Engineer: The target is a periplasmic heavy metal sensor from Bacteroidia: MKKILVFVLVTVLAMGSGSAQQRDPGIRLRAEIEGLTNALNLSQEDVAKITPIVTEAQTKQIEAFSKMREEGKLDRFQMHDEITKMRAETDKKLKEVLTPEQGAKLDAHRKKQAQDKAKKMQGQ

The starting nanobody, numbered sequentially along its chain, is: QVQLVESGGGLVQAGGTLKLSCAASGSTSGIFFMAWYRQAPGKQRELVASIINGILTLYADSVKGRFTISKDNAENTLYLRMNSLKPEDTAVYYCKAIQVEDGKIYDYWGQGTQVTVSS

A model of the two together, with the target as the first chain:
């Protein structure tokens, strides 16, 4: 149940909802790792391998958004482009430690996340 | 299993300094996130400062420049050095850790330490 909602929480934080829980990096990290674990059916060893990659990815995202805010460049379209770019870089690193089958599941998972976000924006 | 015990709280006058400690014990490998939260009476618990993977420190805007989070890996102890304290910093301060162990993720909380800042 909590694991199914992982993408929604991350999406709300990316949209700048303002909730302290939604902006909590610990909650975001937990949610992302659990979401990948379930979607890709990761073993204990796999979770250990992806955790530092996911942690670094969030670190880079936070730093990038801080820089964009300081430069007055933080708008919805620039945020979307930057998130897409950083996710692609992260997924490349994840695929280096995952099997080809798990990599295909990652791609499907990312596609479902994008479809769910688009649906939420359309359906209100 | 991880246990977190906070200490170092107390009563201090505005402008003062306190240093909080959070001693982590037990099976501490795999901790990738530690943080300080606080909860003032009648308010929701809020994130104050966090350290990700022992490297990246993050601060709430209200404490940036006044508070410093750090971790001593040899002692497994998280610190919060609080300078230029204000009455609005009055709260119970909680330590949190998040751990990956055997493919599962666990959250741990301390019991809290009271910080009271008088004007």
């Amino acid at each position: 149940m909590k694991k199914i909602l992982v993408f929604v929480l991350v999406t709300v934080l990316a949209m700048g909802s303002g909730s302290a829980q939604q902006r909590d990096p610990g909650i975001r990290l937990r949610a992302e790792i659990e979401g990948l674990t379930n979607a890709l059916n990761l073993s204990q060893e796999d979770v250990a391998k992806i955790t530092p990659i996911v942690t670094e990815a969030q670190t880079k995202q936070i730093e990038a958004f801080s820089k964009m805010r300081e430069e007055g460049k933080l708008d919805r379209f620039q945020m979307h482009d930057e998130i897409t770019k950083m996710r692609a870089e992260t997924d490349k690193k994840l695929k280096e430690v995952l099997t080809p089958e798990q990599g295909a599941k990652l791609d499907a998972h990312r596609k479902k996340q994008a479809q769910d976000k688009a649906k939420k924006m359309q359906g209100q | 299993q991880v246990q977190l015990v906070e200490s170092g709280g107390g009563l201090v006058q505005a402008g003062g300094t306190l240093k909080l400690s959070c001693a982590a014990s037990g099976s501490t490998s795999g901790i990738f996130f530690m943080a300080w939260y606080r909860q003032a009476p009648g308010k929701q618990r809020e994130l104050v400062a966090s350290i990700i993977n022992g490297i990246l420190t993050l601060y709430a805007d209200s404490v940036k420049g006044r508070f410093t989070i750090s971790k001593d890996n040899a002692e497994n102890t998280l610190y919060l050095r609080m300078n230029s304290l204000k009455p609005e910093d009055t709260a119970v301060y909680y330590c949190k850790a998040i751990q990956v162990e055997d493919g599962k993720i666990y959250d741990y909380w301390g019991q809290g330490t009271q910080v009271t800042v008088s004007s």

Analyst: All structures and binding changes here come from a model's predictions for each variant, and none is measured.

Engineer: What does F32→Q do in the binder's CDR1?

Analyst: It is expected to help, and this mutant becomes the current lead. Phenylalanine rests against the target's L29, I33 and T51. Glutamine keeps only T51 of these but hydrogen bonds to target T55, while binder I105 gains contact with target E34. A polar amide may suit the neighboring threonines better than a ring does.

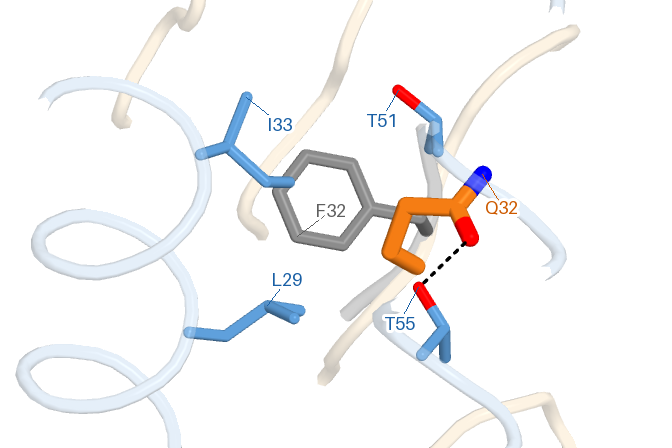
F32→Q near target L29, I33, T51 and T55, with the old side chain gray, the new one orange and target residues blue. Dashes in these pictures mark polar contacts in a single prediction; the text counts only contacts that most of the models share.

Engineer: And I98→F in CDR3?

Analyst: That is expected to hurt, so the current lead stays. Isoleucine touches target G26, whereas the larger ring reaches L29, R30 and I33. However, binder I105 loses its backbone hydrogen bond to target R30, which may outweigh the added packing.

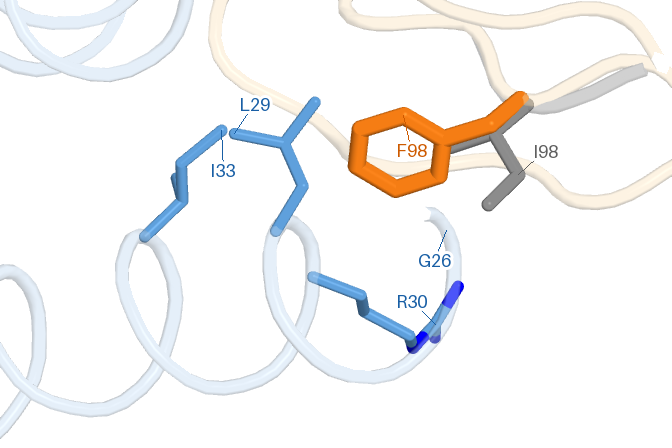
I98→F with target G26, L29, R30 and I33.

Engineer: What about combining F33→Y in CDR1, L56→F and Y59→W in CDR2, and D102→E in CDR3?

Analyst: Predicted binding is about the same, and none is kept. The binder shifts: its Y33 adds a hydrogen bond to target D24, its W59 meets target R23, P25 and I62, and its E102 settles against target Q44. But position 56 loses the target's T59, I62 and E63, so gains and losses may cancel.

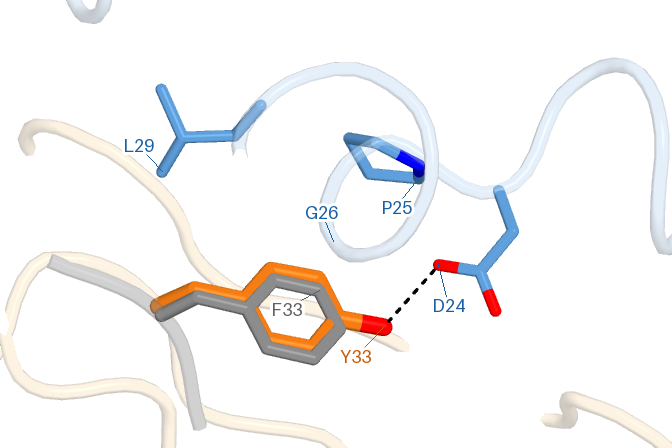
F33→Y with target D24, P25, G26 and L29.

Engineer: How does I105→L in CDR3 fare?

Analyst: It is expected to hurt and is dropped. Leucine preserves the backbone hydrogen bond to target R30 and the packing against R30 and I33, but misses E34. Since the two side chains are the same size, their branching seems to matter here.

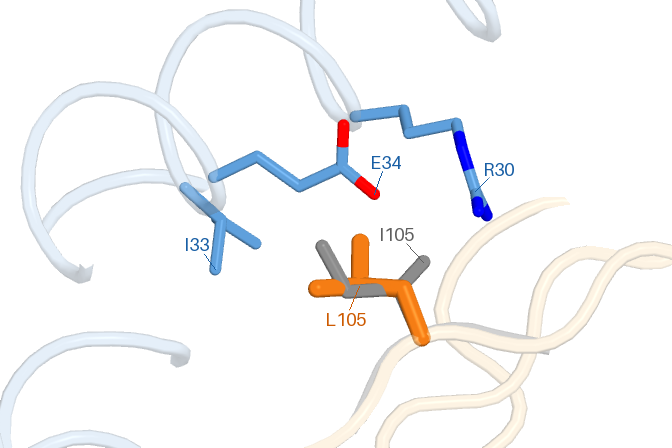
I105→L beside target R30, I33 and E34.

Engineer: And L58→V in CDR2?

Analyst: No real change is expected, so leucine stays. The shorter valine lets go of target P25 while retaining I62, suggesting that this particular contact with the proline is dispensable.

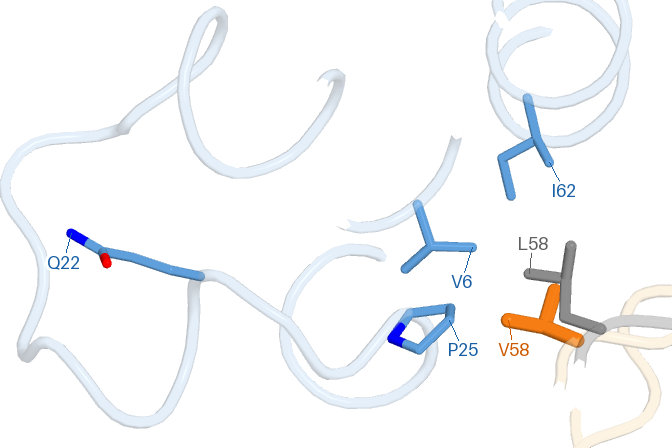
L58→V with target V6, Q22, P25 and I62.

Engineer: What happens with I55→R, also in CDR2?

Analyst: This substitution is expected to help, and it joins Q32 in the current lead. Isoleucine has no stable partner, but arginine forms salt bridges with the target's E56 and E63 and lies along T59. Binder N53 also gains a hydrogen bond to target E56. A long, positive side chain appears well matched to this acidic stretch of helix.

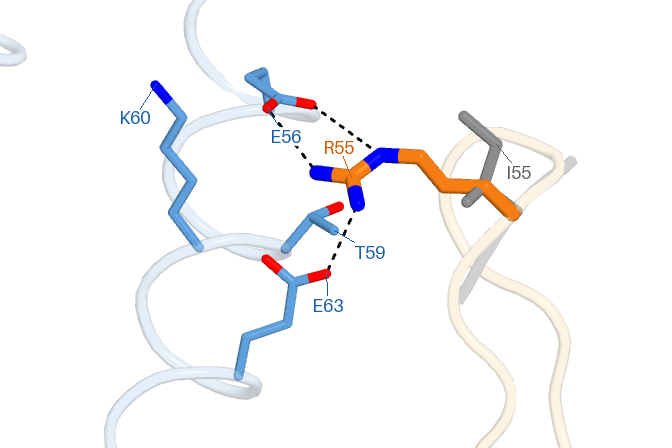
I55→R with target E56, T59, K60 and E63.

Engineer: What does F33→E do in CDR1?

Analyst: It is expected to hurt badly, and the current lead stands. Phenylalanine covers target P25 and G26. Glutamate touches P25 and L29 and hydrogen bonds to the G26 backbone, but the binder's framework Y37 loses its packing against target D24. Trading a ring for a charge near that aspartate may be costly in this pose.

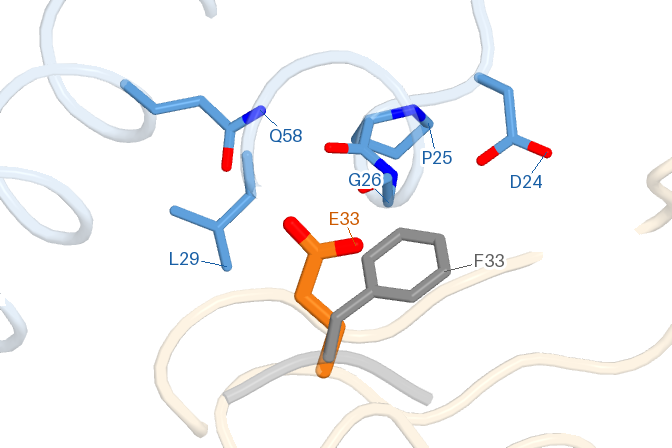
F33→E among target D24, P25, G26, L29 and Q58.

Engineer: How about D102→G in CDR3?

Analyst: It is predicted to be neutral and is not adopted. Aspartate only grazes target Q44, as does glycine, so removing the side chain probably sacrifices little.

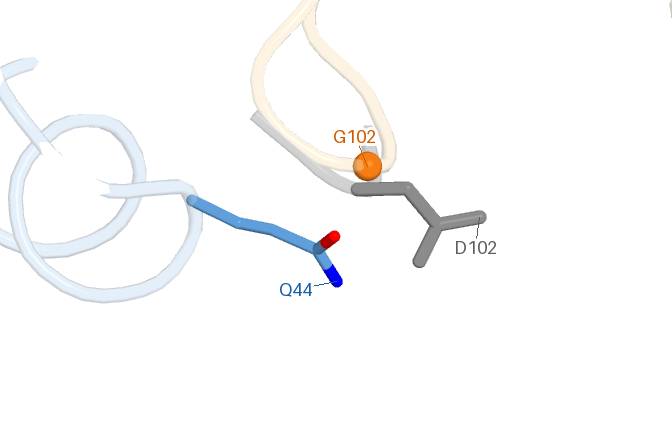
D102→G near target Q44.

Engineer: And D102→N?

Analyst: Predicted binding holds level, and aspartate stays. Asparagine has a similar shape and the same faint contact with target Q44, so the negative charge seems unimportant.

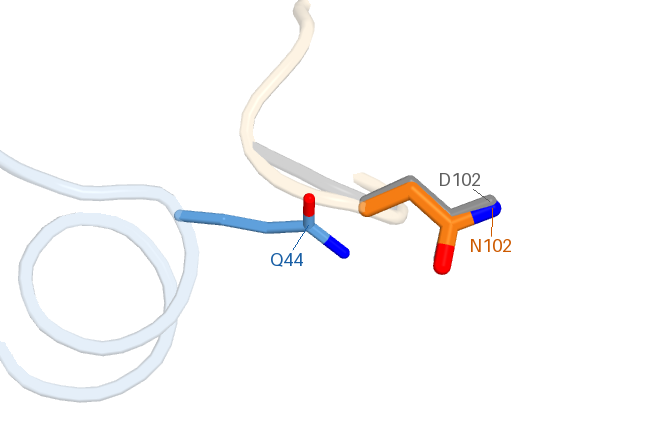
D102→N beside target Q44.

Engineer: What of N53→D and R55→T in CDR2, together with K96→F and Y106→F in CDR3?

Analyst: That mutant is expected to hurt a great deal and is discarded. The pose moves, and threonine at 55 gives up the salt bridges to target E56 and E63. Binder D53 loses the hydrogen bond to target E56 and only brushes target T55. Position 96 loses a marginal contact with target I27, while 106 still skims target R30. Making CDR2 more negative beside an acidic helix is a plausible cause, though no substitution is isolated.

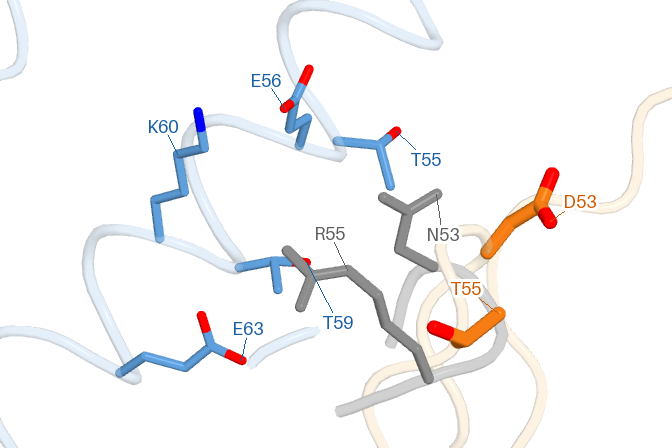
R55→T and N53→D with target T55, E56, T59, K60 and E63.

Engineer: What does S50→H do in CDR2?

Analyst: It is expected to hurt severely, so serine stays. Serine has no persistent target contact, and histidine scarcely reaches the target's P25 and I62. Meanwhile binder I52 comes away from P25. The bulkier ring may displace a useful neighbor while offering little itself.

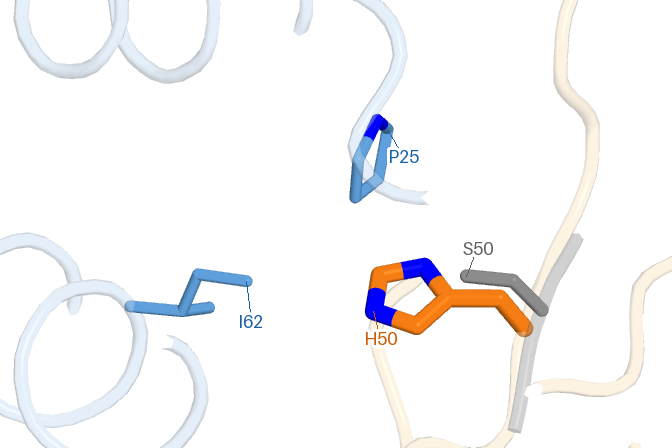
S50→H near target P25 and I62.

Engineer: And I105→M in CDR3?

Analyst: This one is expected to hurt and is left out. Like leucine, methionine holds the backbone hydrogen bond to target R30 and the contacts with R30 and I33, but loses E34. In this setting, isoleucine's shape seems to fit the helix better.

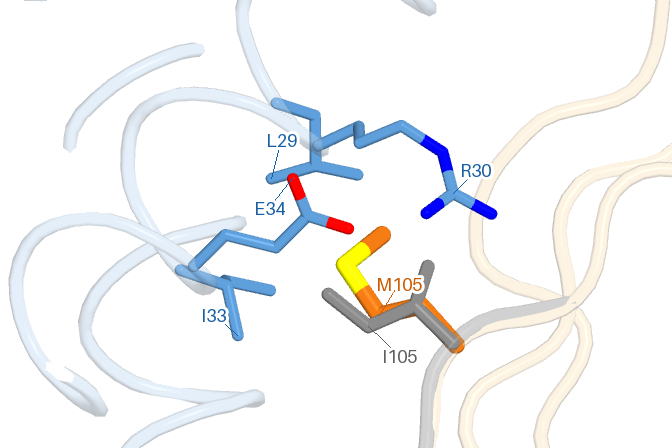
I105→M with target L29, R30, I33 and E34.

Engineer: What if F33→E, L58→V, I98→F and I105→L come together, across all three CDRs?

Analyst: Together they are expected to help, and all four enter the current lead. Singly, L58→V looks neutral and the others unfavorable, F33→E strongly so.

Here the binder sits differently. Its F98 trades target G26 for L29, R30 and I33, and its L105 reaches target E34 as well as R30 and I33, though without the backbone hydrogen bond. Binder V58 moves from target I62 to Q22, and binder E33 keeps target G26 but lies near the like charge of D24. Elsewhere, binder L47 meets target D24, binder S50 meets target P25, and binder N53 hydrogen bonds to target T59. The new pose may accommodate side chains that the old one does not, but no single substitution can take the credit.

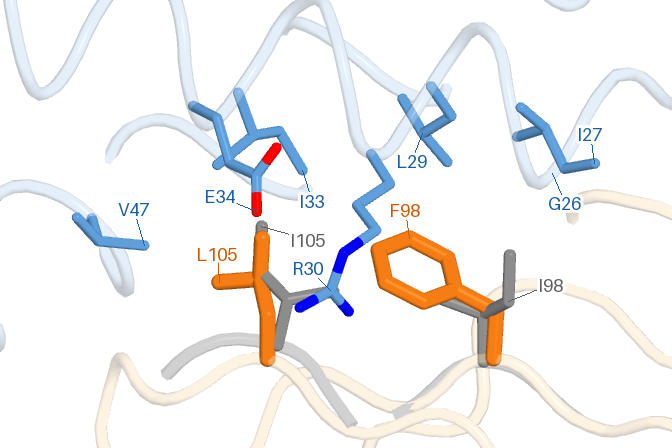
I105→L and I98→F with target G26, L29, R30, I33 and E34.

Engineer: What does reversing the CDR1 substitution, E33→F, do now?

Analyst: Little difference is expected, so the current lead keeps glutamate. Phenylalanine regains target P25 and removes the charge near D24. In exchange, binder Q32 loses target L29, binder S50 loses target P25, and binder N53 loses its hydrogen bond to target T59. These may balance, and glutamate appears unnecessary for the combination's predicted gain.

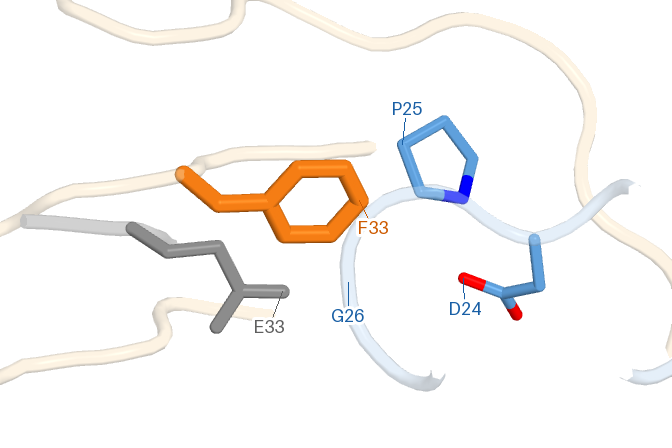
E33→F beside target D24, P25 and G26.

Engineer: How about I52→L, L56→V and T57→P in CDR2, plus D102→R in CDR3?

Analyst: Predicted binding is essentially unchanged, and none carries forward. Position 52 swaps target P25 for Q58 and T59, and valine at 56 adds target E63 to T59 and I62. Position 57 remains out of steady contact, and 102 still grazes target Q44. Binder V58 gains target I62, but binder N53 loses its hydrogen bond to target T59. It looks like an even exchange.

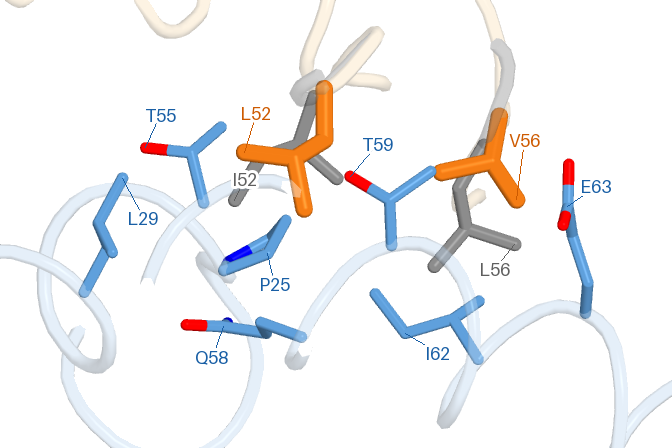
I52→L and L56→V near target P25, Q58, T59, I62 and E63, with the old binder laid onto the new pose.

Engineer: And D102→R alone?

Analyst: It is expected neither to help nor to hurt, so it is not kept. Even with the charge reversed, this CDR3 position has only a glancing contact with target Q44.

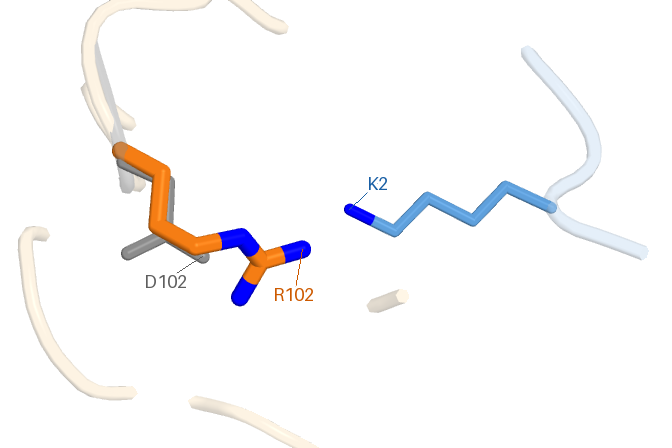
D102→R and target K2, with the old binder laid onto the new pose.

Engineer: What about D102→S?

Analyst: No appreciable effect is predicted, and aspartate remains. The small, polar serine hardly engages target Q44 either, consistent with a position at the rim of the interface.

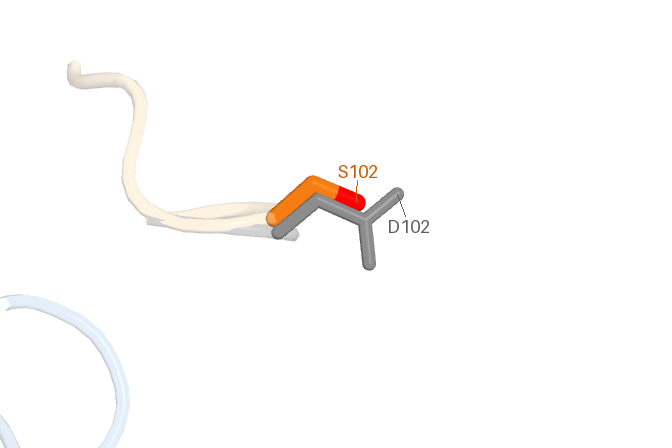
D102→S, with no target residue close enough to be drawn.

Engineer: What comes of R55→T in CDR2 with K96→E, F98→R and L105→I in CDR3?

Analyst: This mutant is expected to hurt greatly and is set aside. It cannot be placed reliably on the target, so its contacts are unknown. In the current lead, R55 pairs with target E56 and E63, K96 pairs with target D24, and F98 and L105 lie against the target helix around R30. The substitutions could break those salt bridges and put like charges near D24 and R30, but their separate effects are unresolved.

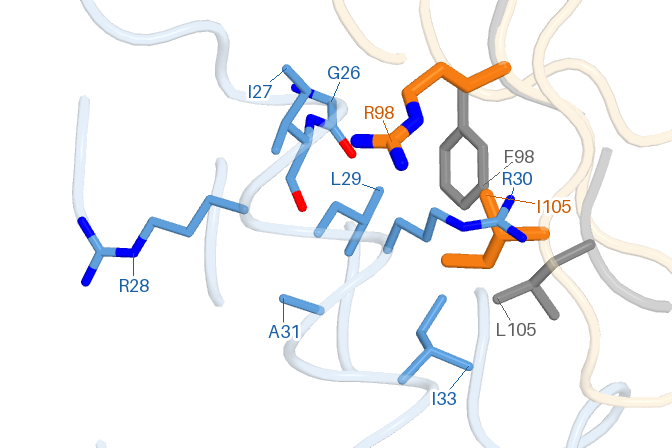
L105→I and F98→R near target G26, L29, R30 and I33, with the mutant laid onto the earlier design's pose.

Engineer: Which design comes out best overall?

Analyst: The one carrying F32→Q, F33→E, I55→R, L58→V, I98→F and I105→L. Its predicted binding is far better than the starting nanobody's, and its interface is modelled with confidence: QVQLVESGGGLVQAGGTLKLSCAASGSTSGIQEMAWYRQAPGKQRELVASIINGRLTVYADSVKGRFTISKDNAENTLYLRMNSLKPEDTAVYYCKAFQVEDGKLYDYWGQGTQVTVSS

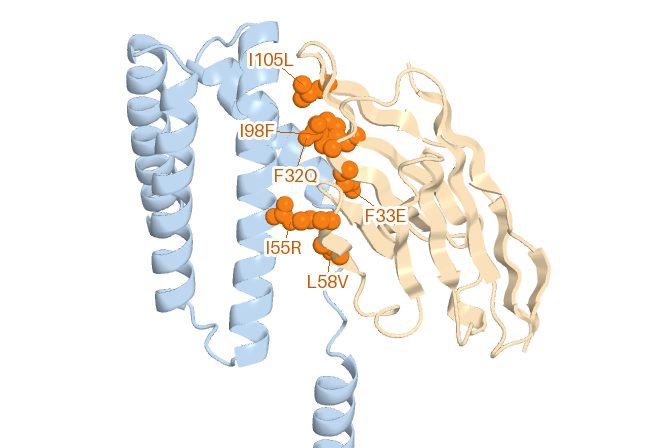
The whole final complex, with the target pale blue, the binder pale orange and side chains that differ from the start as orange spheres.

Engineer: So what does this target want from a binder?

Analyst: The predictions favor arginine at binder position 55, facing target E56 and E63, and glutamine at 32, hydrogen bonding to target T55. Each is supported by a single substitution. In the best design, binder N53 adds hydrogen bonds to that same helix, and L56 supplies nonpolar contact.

Against the target's L29, R30, I33 and E34, they favor hydrophobic side chains at 98 and 105, although phenylalanine and leucine come out ahead only within a combination that shifts the pose. Polar partners surround that patch: binder K96 and Y37 engage target D24, and binder D107 pairs with target R30.

Binder position 102 tolerates every replacement tried, while 33 accepts glutamate only alongside the other changes. The predictions disfavor a bulky histidine at 50, lone swaps of the isoleucines at 98 and 105, and combinations that strip the positive charges from 55 and 96.